Biochemist: The target is a helix-turn-helix domain-containing protein, or possibly one domain of it: MKTQTSQNERILRHLRTAGSITWVEASDSYGVRSLTRRIRDLRDLGHQIIAETKAHKVTGQRYVRYHLVESPAQRAAA

The starting binder is an antibody Fv, numbered sequentially along each chain: VH: EVQLVQSGAEVKKPGESLKISCKGSGYTFTRHAIGWVRQMPGKGLEWMGVILPRAGLIRYSPSFQGQVTISADKSISTAYLQWSSLKASDTAMYYCARFGGFPNLGGRGHIEHVWGKGTTVTVSS VL: QSVLTQPPSASGTPGQRVTISCSGSSSNIGSRAVYWYQQLPGTAPKLFIYRNNQRASGVPDRFSGSKSGTSASLAISGLRSEDEADYYCAAVDRDTDLTVFGTGTKVTVL

Predicted complex (target, then binder):
Amino acid sequence: MKTQTSQNERILRHLRTAGSITWVEASDSYGVRSLTRRIRDLRDLGHQIIAETKAHKVTGQRYVRYHLVESPAQRAAA
Amino acid sequence: EVQLVQSGAEVKKPGESLKISCKGSGYTFTRHAIGWVRQMPGKGLEWMGVILPRAGLIRYSPSFQGQVTISADKSISTAYLQWSSLKASDTAMYYCARFGGFPNLGGRGHIEHVWGKGTTVTVSS
Amino acid sequence: QSVLTQPPSASGTPGQRVTISCSGSSSNIGSRAVYWYQQLPGTAPKLFIYRNNQRASGVPDRFSGSKSGTSASLAISGLRSEDEADYYCAAVDRDTDLTVFGTGTKVTVL
């Protein structure tokens, strides 16, 4: 079983690659059971994340897509 | 290098439309947010709103909702701020800025907030 | 409307320590990281402090930031004439996901 730090790293990596994530994507891709808590952890570390509330076109069920507001990753001294 | 190049100064009359631009270079334009900031003469900084070009997601500060339009053209790496009908009270300096979150988990690396040099908009009869 | 409150001015003689306060609420400074910007006359703002207390690249170590509760502080030790500028704090508001700026502090070197 992966640690919460490992789940935070996986979620952050996904956000940097894809730009956004939903709870279904987090569950299906990484086995993360509480995306809301991982997003809170990332925000506590200073990552800027914007929540977009959406409605599923077929069911009308509301869900949230979290978007990363990112600077480019910087390498340690060049 | 990362740069934001803003369009030139504008002198307009009340009621005219205006669209000012902010062209980003040196980075992947669609992956990062562009924010717009107003600074009225002699006053402080005011956040107007932000666009995430990849998602087409736009968020306005409440004071600016319905007052301006923020948009982007991904094909030319350019963000826009637009008025349909200018007022004298729109006279100000307008900055675009590329904001981002923090470095990797654990806080290593740099954070870069890059600002354009500003576009002066003067609206007078 | 949510705004971060700063004193309108602060002053000191060269070599003195100047401290600028920034007062917010639980929805901004209390929940999210604090940034500080320096704006020299006639120029765009420049990031000086991020993540409450981290200096941006090229910022002298005489600049330091701190945060406690819903308030933040920028300190300039060893004040120099080139530090004469406007300083703004900022934080994201958790309820809107948008930045809120401070009212700004003009630092004068006497």
């Amino acid at each position: 079983m992966k640690t919460q730090t490992s789940q935070n790293e996986r979620i952050l990596r996904h956000l940097r690659t894809a730009g956004s994530i939903t709870w279904v994507e987090a569950s299906d891709s990484y086995g993360v059971r509480s995306l809301t808590r991982r997003i809170r952890d990332l925000r506590d570390l200073g990552h800027q994340i914007i929540a977009e509330t959406k409605a599923h076109k077929v069911t009308g069920q509301r869900y949230v897509r979290y978007h990363l507001v990112e600077s480019p990753a910087q390498r340690a001294a060049a | 290098e990362v740069q934001l190049v803003q369009s030139g100064a504008e002198v307009k009359k009340p009621g005219e439309s205006l669209k000012i631009s902010c062209k980003g270079s040196g980075y992947t334009f669609t992956r990062h947010a562009i924010g717009w900031v107003r600074q009225m003469p002699g006053k402080g900084l005011e956040w107007m709103g932000v666009i995430l070009p990849r998602a087409g997601l736009i968020r306005y500060s409440p004071s600016f909702q319905g007052q301006v339009t923020i948009s982007a053209d991904k094909s030319i790496s350019t963000a826009y701020l637009q008025w349909s009908s200018l007022k004298a009270s729109d006279t100000a300096m307008y900055y675009c800025a590329r904001f981002g979150g923090f470095p990797n988990l654990g806080g290593r690396g740099h954070i870069e907030h890059v600002w354009g040099k500003g576009t002066t908009v003067t609206v007078s009869s | 409307q949510s705004v971060l409150t700063q004193p309108p001015s602060a002053s000191g003689t060269p070599g003195q320590r100047v401290t600028i306060s920034c007062s917010g609420s639980s929805s901004n400074i209390g929940s999210r990281a604090v940034y500080w910007y320096q704006q020299l006359p006639g120029t765009a703002p420049k990031l000086f402090i991020y993540r409450n207390n981290q200096r941006a690249s090229g910022v002298p170590d005489r600049f330091s930031g701190s945060k406690s509760g819903t308030s933040a502080s920028l300190a300039i030790s060893g004040l120099r004439s080139e530090d004469e500028a406007d300083y703004y704090c900022a934080a994201v508001d958790r309820d809107t996901d948008l930045t809120v700026f401070g009212t700004g502090t003009k630092v004068t070197v006497l």

Where is the site?

Structural biologist: It spans the target's helical residues around Arg16 and Arg43, strands bearing Ile50 and His67, and a loop from Val69 to Gln74. The starting antibody cannot be placed there reliably. All structures, and all verdicts on whether binding rises, falls or holds, are computed rather than measured.

Biochemist: What does heavy-chain Arg31Asn do in CDR-H1?

Structural biologist: Predicted binding is essentially unchanged. Asn31 rests against target Pro72, but the arginine had no reliable placement for comparison. Giving up the positive charge brings no evident advantage, so the starting design stays.

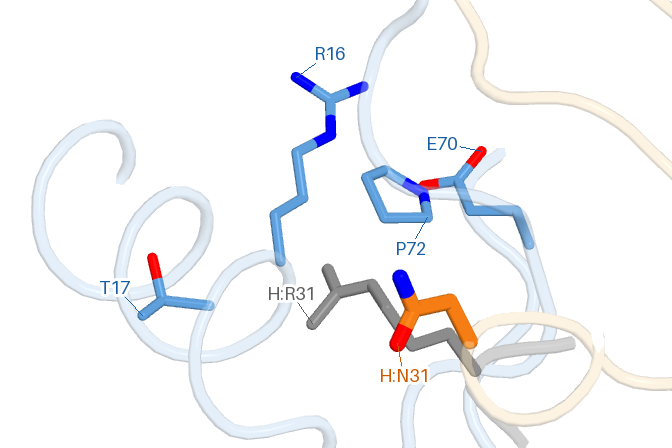
Heavy-chain Arg31Asn, old side chain gray and new orange, with target Arg16, Thr17, Glu70 and Pro72 in blue. Only one of the repeated predictions is pictured each time, with dashes for its possible hydrogen bonds; the description keeps to bonds found in a majority of the models.

Biochemist: And heavy-chain Phe99Tyr, in CDR-H3?

Structural biologist: The calculation disfavors it. Tyrosine adds a hydroxyl to the ring, but neither version settles on the target, so contacts cannot explain the result.

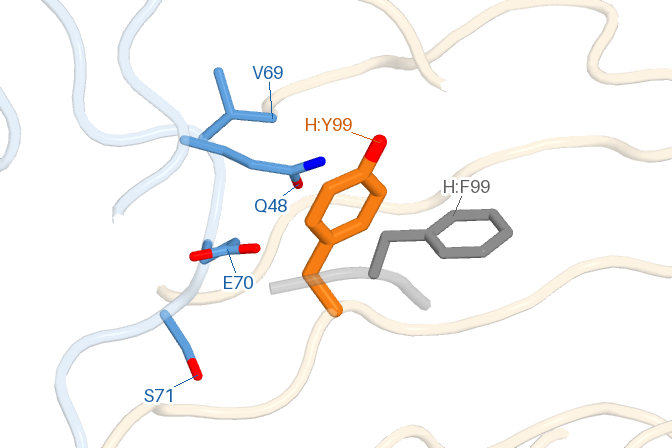
Heavy-chain Phe99Tyr with target Gln48, Val69, Glu70 and Ser71.

Biochemist: What about heavy-chain Asn104Asp in CDR-H3 with light-chain Asp93Glu in CDR-L3?

Structural biologist: This mutant is predicted to bind better, and now has a defined position on the target. Heavy-chain Asp104 grazes target Arg16, while light-chain Glu93 makes no consistent contact. A negative charge near that arginine could help, but neither mutation can be credited alone. Both carry forward in the best design so far.

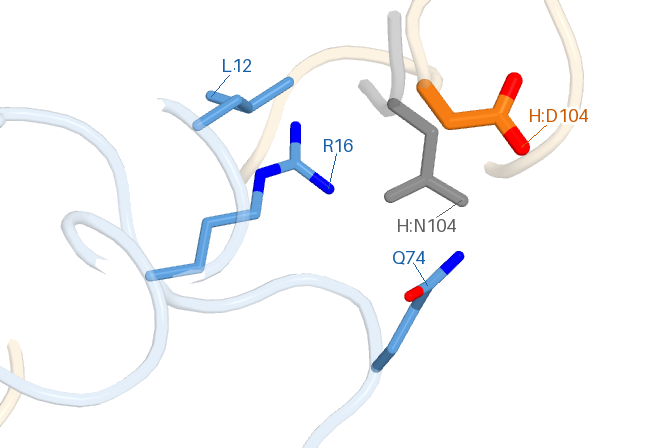
Heavy-chain Asn104Asp with target Leu12, Arg16 and Gln74.

Biochemist: Suppose we add heavy-chain Leu57Phe in CDR-H2 and light-chain Leu98Gly in CDR-L3.

Structural biologist: The calculation sees little difference, and neither is kept. Phe57 covers target Ile50, Glu52 and His67 as leucine did, suggesting that either hydrophobic side chain fits. Light-chain Leu98 only brushed target Gln48 and Ile50, and glycine still brushes Gln48. Elsewhere, hydrogen bonds to target Ser71 give way to others with the backbone of Glu70 and Ala51.

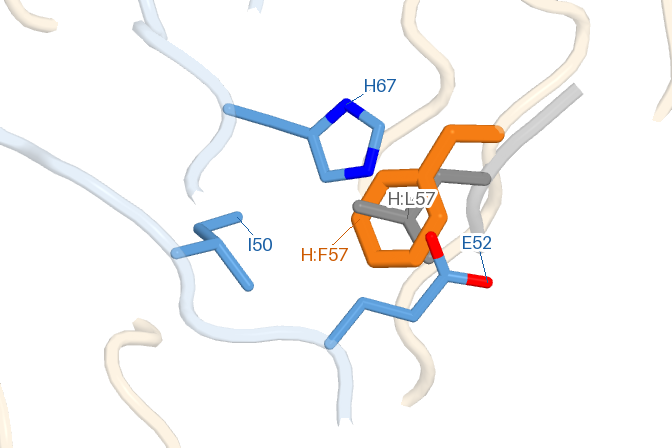
Heavy-chain Leu57Phe with target Ile50, Glu52 and His67.

Biochemist: How does light-chain Leu98Ile compare with the best design so far?

Structural biologist: Predicted binding is weaker. Isoleucine loses leucine's light touch on target Gln48 and Ile50. Despite some new contacts, backbone hydrogen bonds vanish between light-chain Asp97 and target Gln48, and between heavy-chain Phe99 and target Ser71. Branching close to the backbone may disturb CDR-L3.

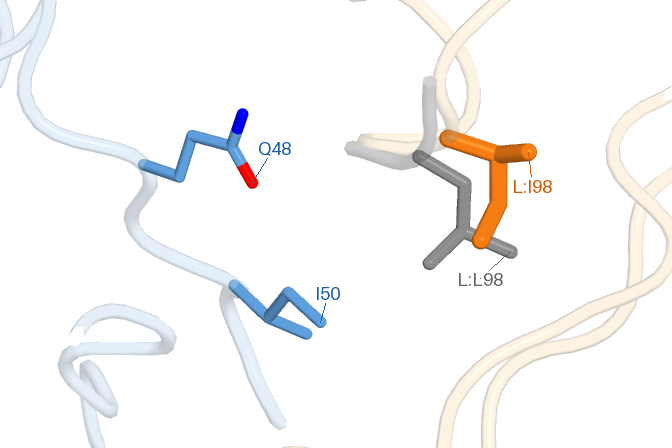
Light-chain Leu98Ile with target Gln48 and Ile50.

Biochemist: And light-chain Leu98Phe?

Structural biologist: It is predicted to bind far worse. Leucine's marginal contacts are replaced by no dependable arrangement at all. Since glycine was tolerated in a pair, I infer that this position needs little contact but has limited room for a ring or an early branch.

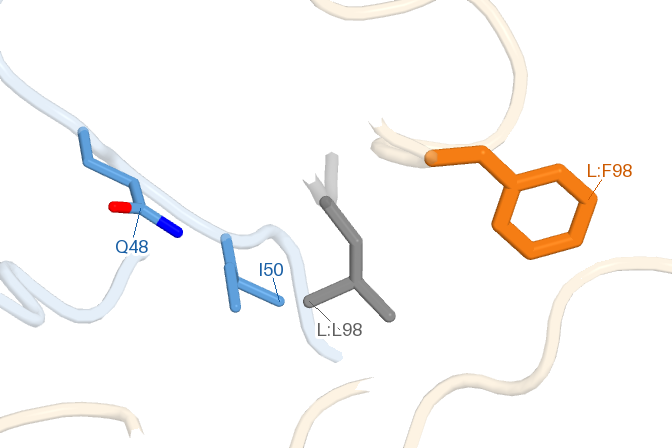
Light-chain Leu98Phe with target Gln48 and Ile50.

Biochemist: What happens with heavy-chain Leu57Gly plus Gly101Met in CDR-H3?

Structural biologist: The pair is predicted to impair binding, and the complex becomes uncertain. Glycine removes the side chain that covered target Ile50, Glu52 and His67. Methionine adds bulk where the Gly101 backbone hydrogen-bonded to target Ser71. Either could be responsible.

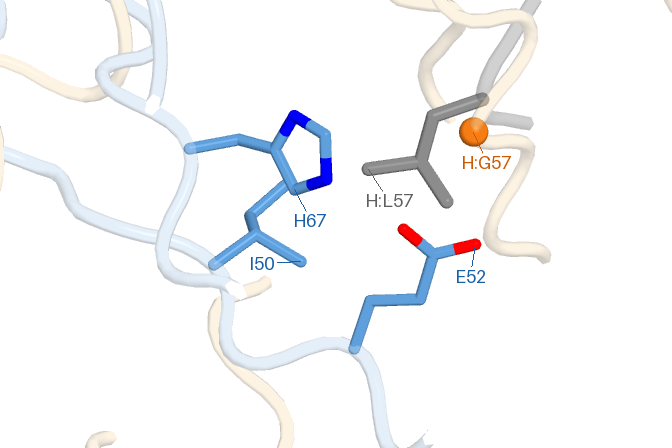
Heavy-chain Leu57Gly, overlaid on the earlier design's pose, with target Ile50, Glu52 and His67.

Biochemist: What of heavy-chain Ala55Gly in CDR-H2 together with heavy-chain Asp104Glu?

Structural biologist: That mutant is less likely to bind, by the model, and cannot be positioned reliably. Ala55 only skimmed target His67, as Asp104 did target Arg16, so those contacts explain little. Glycine may loosen its loop, or the longer acid may fit poorly.

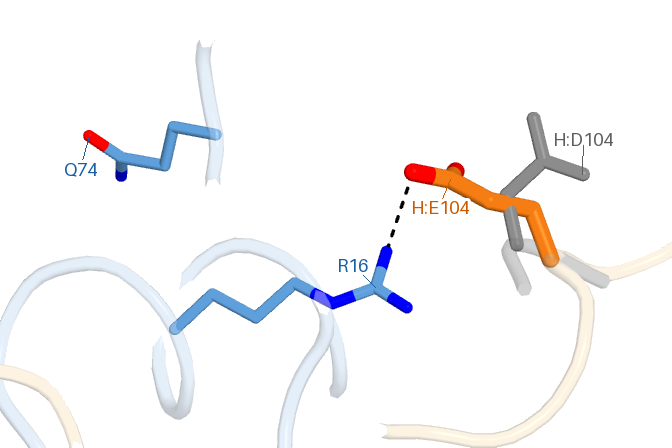
Heavy-chain Asp104Glu with target Arg16 and Gln74.

Biochemist: How does heavy-chain Gly101Ser fare?

Structural biologist: Predicted binding holds level. Where glycine made a backbone hydrogen bond to target Ser71, serine bonds to the backbone of Ser71, Pro72 and Ala73 and leans on the latter two. The extra contacts bring no evident gain, so glycine stays.

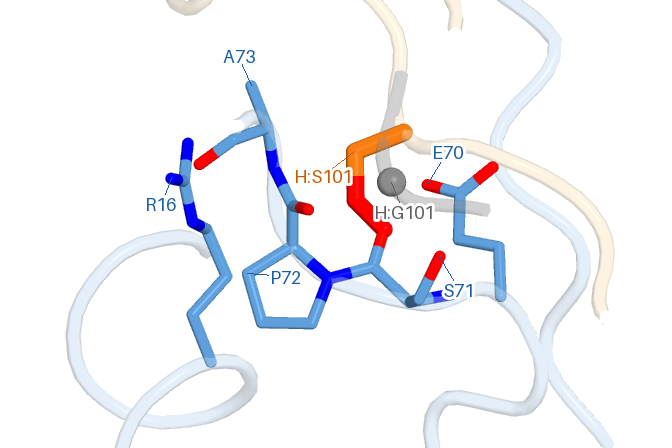
Heavy-chain Gly101Ser with target Arg16, Glu70, Ser71, Pro72 and Ala73.

Biochemist: And heavy-chain Gly101Val?

Structural biologist: It is predicted to bind about as well as the best design so far, and is not kept. Valine lies against target Ser71, Pro72 and Ala73, while glycine's hydrogen bond and the backbone pairing of heavy-chain Phe99 with Ser71 disappear. This position seems to accept small residues, polar or not.

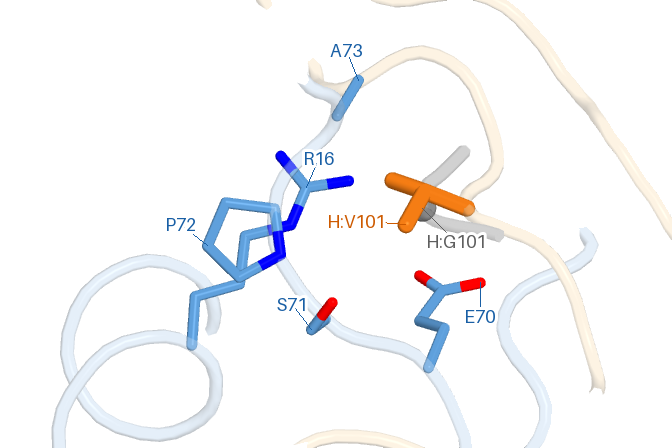
Heavy-chain Gly101Val with target Arg16, Glu70, Ser71, Pro72 and Ala73.

Biochemist: What about heavy-chain Arg59Gly in CDR-H2 with light-chain Arg32Lys in CDR-L1?

Structural biologist: The calculation strongly disfavors them, and no clear complex emerges. Heavy-chain Arg59 lay against target Ile50, which glycine has no side chain to cover. Light-chain Arg32 rested on target Arg43 despite their like charges; lysine keeps that charge but lacks the flat guanidinium group. The two effects cannot be separated.

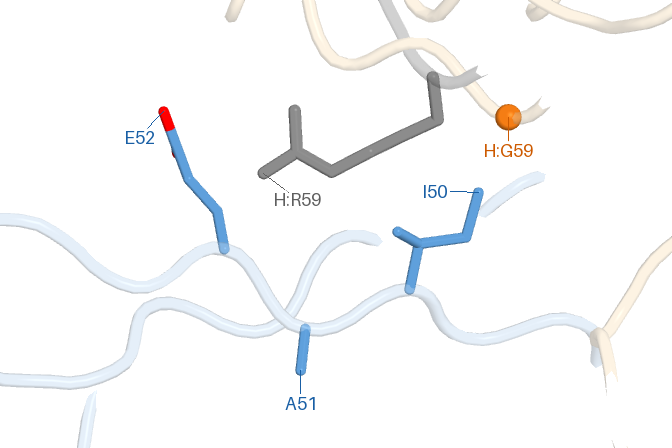
Heavy-chain Arg59Gly with target Ile50, Ala51 and Glu52.

Biochemist: What does heavy-chain Leu57Gln do?

Structural biologist: Predicted binding is much weaker, and the antibody's placement becomes unclear. A polar amide replaces the leucine that sat on target Ile50, Glu52 and His67. With phenylalanine tolerated and glycine disfavored, both in pairs, this single mutation suggests that the patch needs hydrophobic bulk.

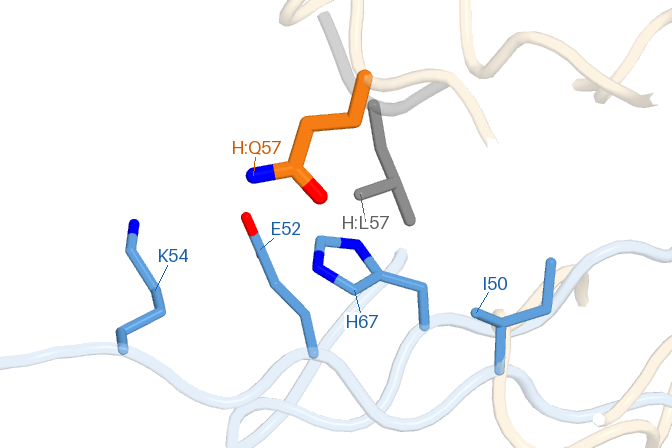
Heavy-chain Leu57Gln, overlaid on the earlier design's pose, with target Ile50, Glu52, Lys54 and His67.

Biochemist: And light-chain Asp97Trp, in CDR-L3?

Structural biologist: It is predicted to impair binding severely. Aspartate formed a salt bridge with target Arg43, hydrogen-bonded to the Ala51 backbone, touched Ile49 and Ile50, and bonded through its own backbone to Gln48. With tryptophan, no stable arrangement appears. A large neutral ring presumably cannot replace a compact acid in that network.

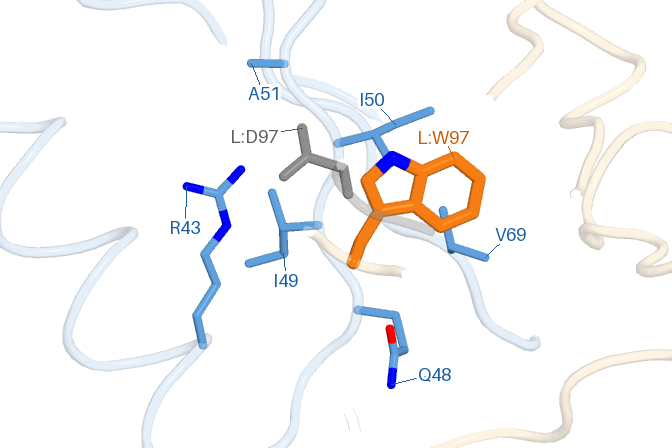
Light-chain Asp97Trp with target Arg43, Gln48, Ile49, Ile50, Ala51 and Val69.

Biochemist: How about heavy-chain Phe99Pro?

Structural biologist: It is favored by the calculation and joins the best design so far. Proline keeps phenylalanine's backbone hydrogen bonds to target Ser71 and adds contact with Val69. Heavy-chain Arg98 now bonds to Ser71, although Gly101 no longer does, and heavy-chain Phe102 reaches target Leu45. A compact, rigid residue may shape the loop more suitably than phenylalanine or tyrosine.

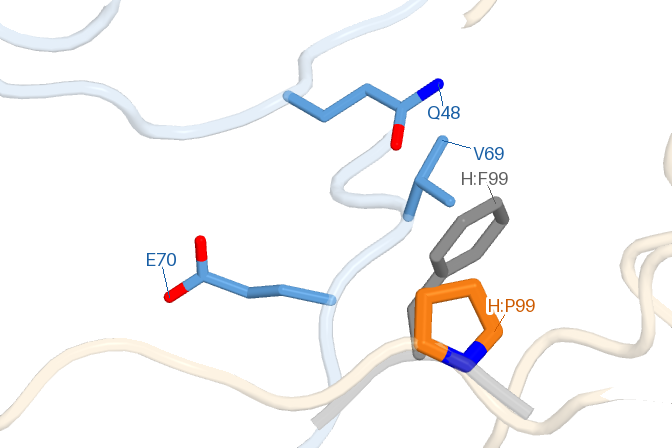
Heavy-chain Phe99Pro with target Gln48, Val69 and Glu70.

Biochemist: What comes of heavy-chain His110Leu in CDR-H3 with light-chain Asp97Thr?

Structural biologist: This mutant is predicted to bind worse. Leu110 loses histidine's backbone pairing with target Gln74. Thr97 gives up the salt bridge and hydrogen bonds, merely skimming target Arg43 and Gln48 through Ile50. Heavy-chain Arg54 also leaves target Thr17 and Ala18. New contacts, including a salt bridge from light-chain Arg32 to target Asp44, apparently fail to compensate. I suspect the lost aspartate, though this pair cannot prove it.

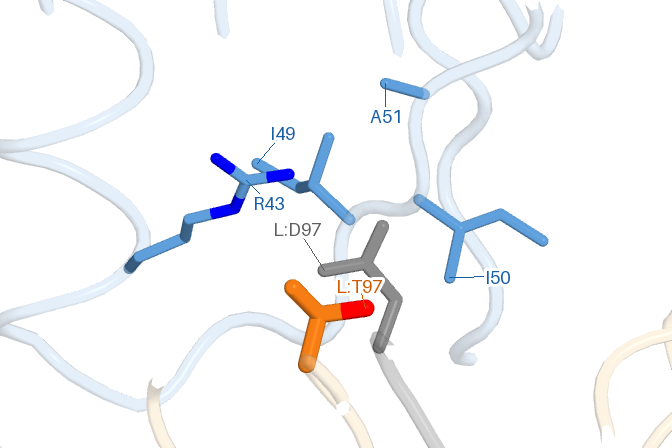
Light-chain Asp97Thr with target Arg43, Ile49, Ile50 and Ala51.

Biochemist: And heavy-chain His110Tyr?

Structural biologist: It is predicted to improve binding, and carries forward. Tyrosine also loses the pairing with target Gln74 and makes no lasting target contact. Heavy-chain Gly100 gains a backbone hydrogen bond with target Ser71, while heavy-chain Phe102 leaves target Leu45. The benefit may be indirect, through loop shape, but the disfavored leucine pair gained that Gly100 bond too, so contacts do not settle it.

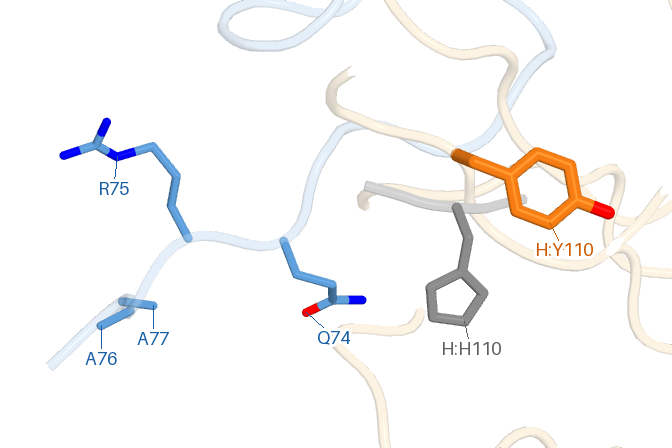
Heavy-chain His110Tyr with target Gln74, Arg75, Ala76 and Ala77.

Biochemist: What does heavy-chain Arg98Gln do in CDR-H3?

Structural biologist: The mutant is far less likely to bind, by the model. Arginine hydrogen-bonded to target Ser71, and with glutamine the complex is no longer defined. The shorter, neutral side chain may miss that bond or support the loop's base less well.

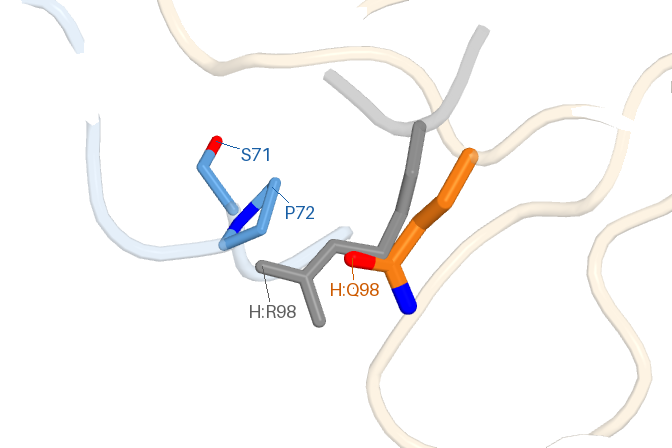
Heavy-chain Arg98Gln with target Ser71 and Pro72.

Biochemist: Which design is best overall?

Structural biologist: The one with heavy-chain Phe99Pro, Asn104Asp and His110Tyr, plus light-chain Asp93Glu. It is predicted to bind far better than the start, with moderate confidence in its interface: VH: EVQLVQSGAEVKKPGESLKISCKGSGYTFTRHAIGWVRQMPGKGLEWMGVILPRAGLIRYSPSFQGQVTISADKSISTAYLQWSSLKASDTAMYYCARPGGFPDLGGRGYIEHVWGKGTTVTVSS VL: QSVLTQPPSASGTPGQRVTISCSGSSSNIGSRAVYWYQQLPGTAPKLFIYRNNQRASGVPDRFSGSKSGTSASLAISGLRSEDEADYYCAAVERDTDLTVFGTGTKVTVL

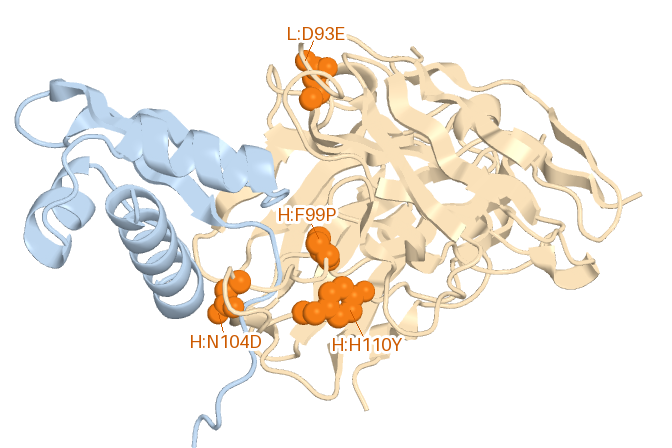
The final complex, target pale blue and binder pale orange, with side chains that differ from the start as orange spheres.

Biochemist: So what does this target want from a binder?

Structural biologist: The predictions favor a compact acid at light-chain 97, facing target Arg43 and the adjacent strand, and hydrophobic bulk at heavy-chain 57, over target Ile50 and His67. Target Ser71 is best met by heavy-chain Arg98 and the backbone of Pro99 and Gly100, with the proline against target Val69. Tyrosine is favored at heavy-chain 110, as is heavy-chain Asp104 paired with light-chain Glu93, though these make little direct contact. Small residues suffice at heavy-chain 101.

The predictions argue against glutamine at heavy-chain 57 or 98, tyrosine at heavy-chain 99, losing the acid at light-chain 97, isoleucine or phenylalanine at light-chain 98, and replacing heavy-chain Arg59 and light-chain Arg32 together.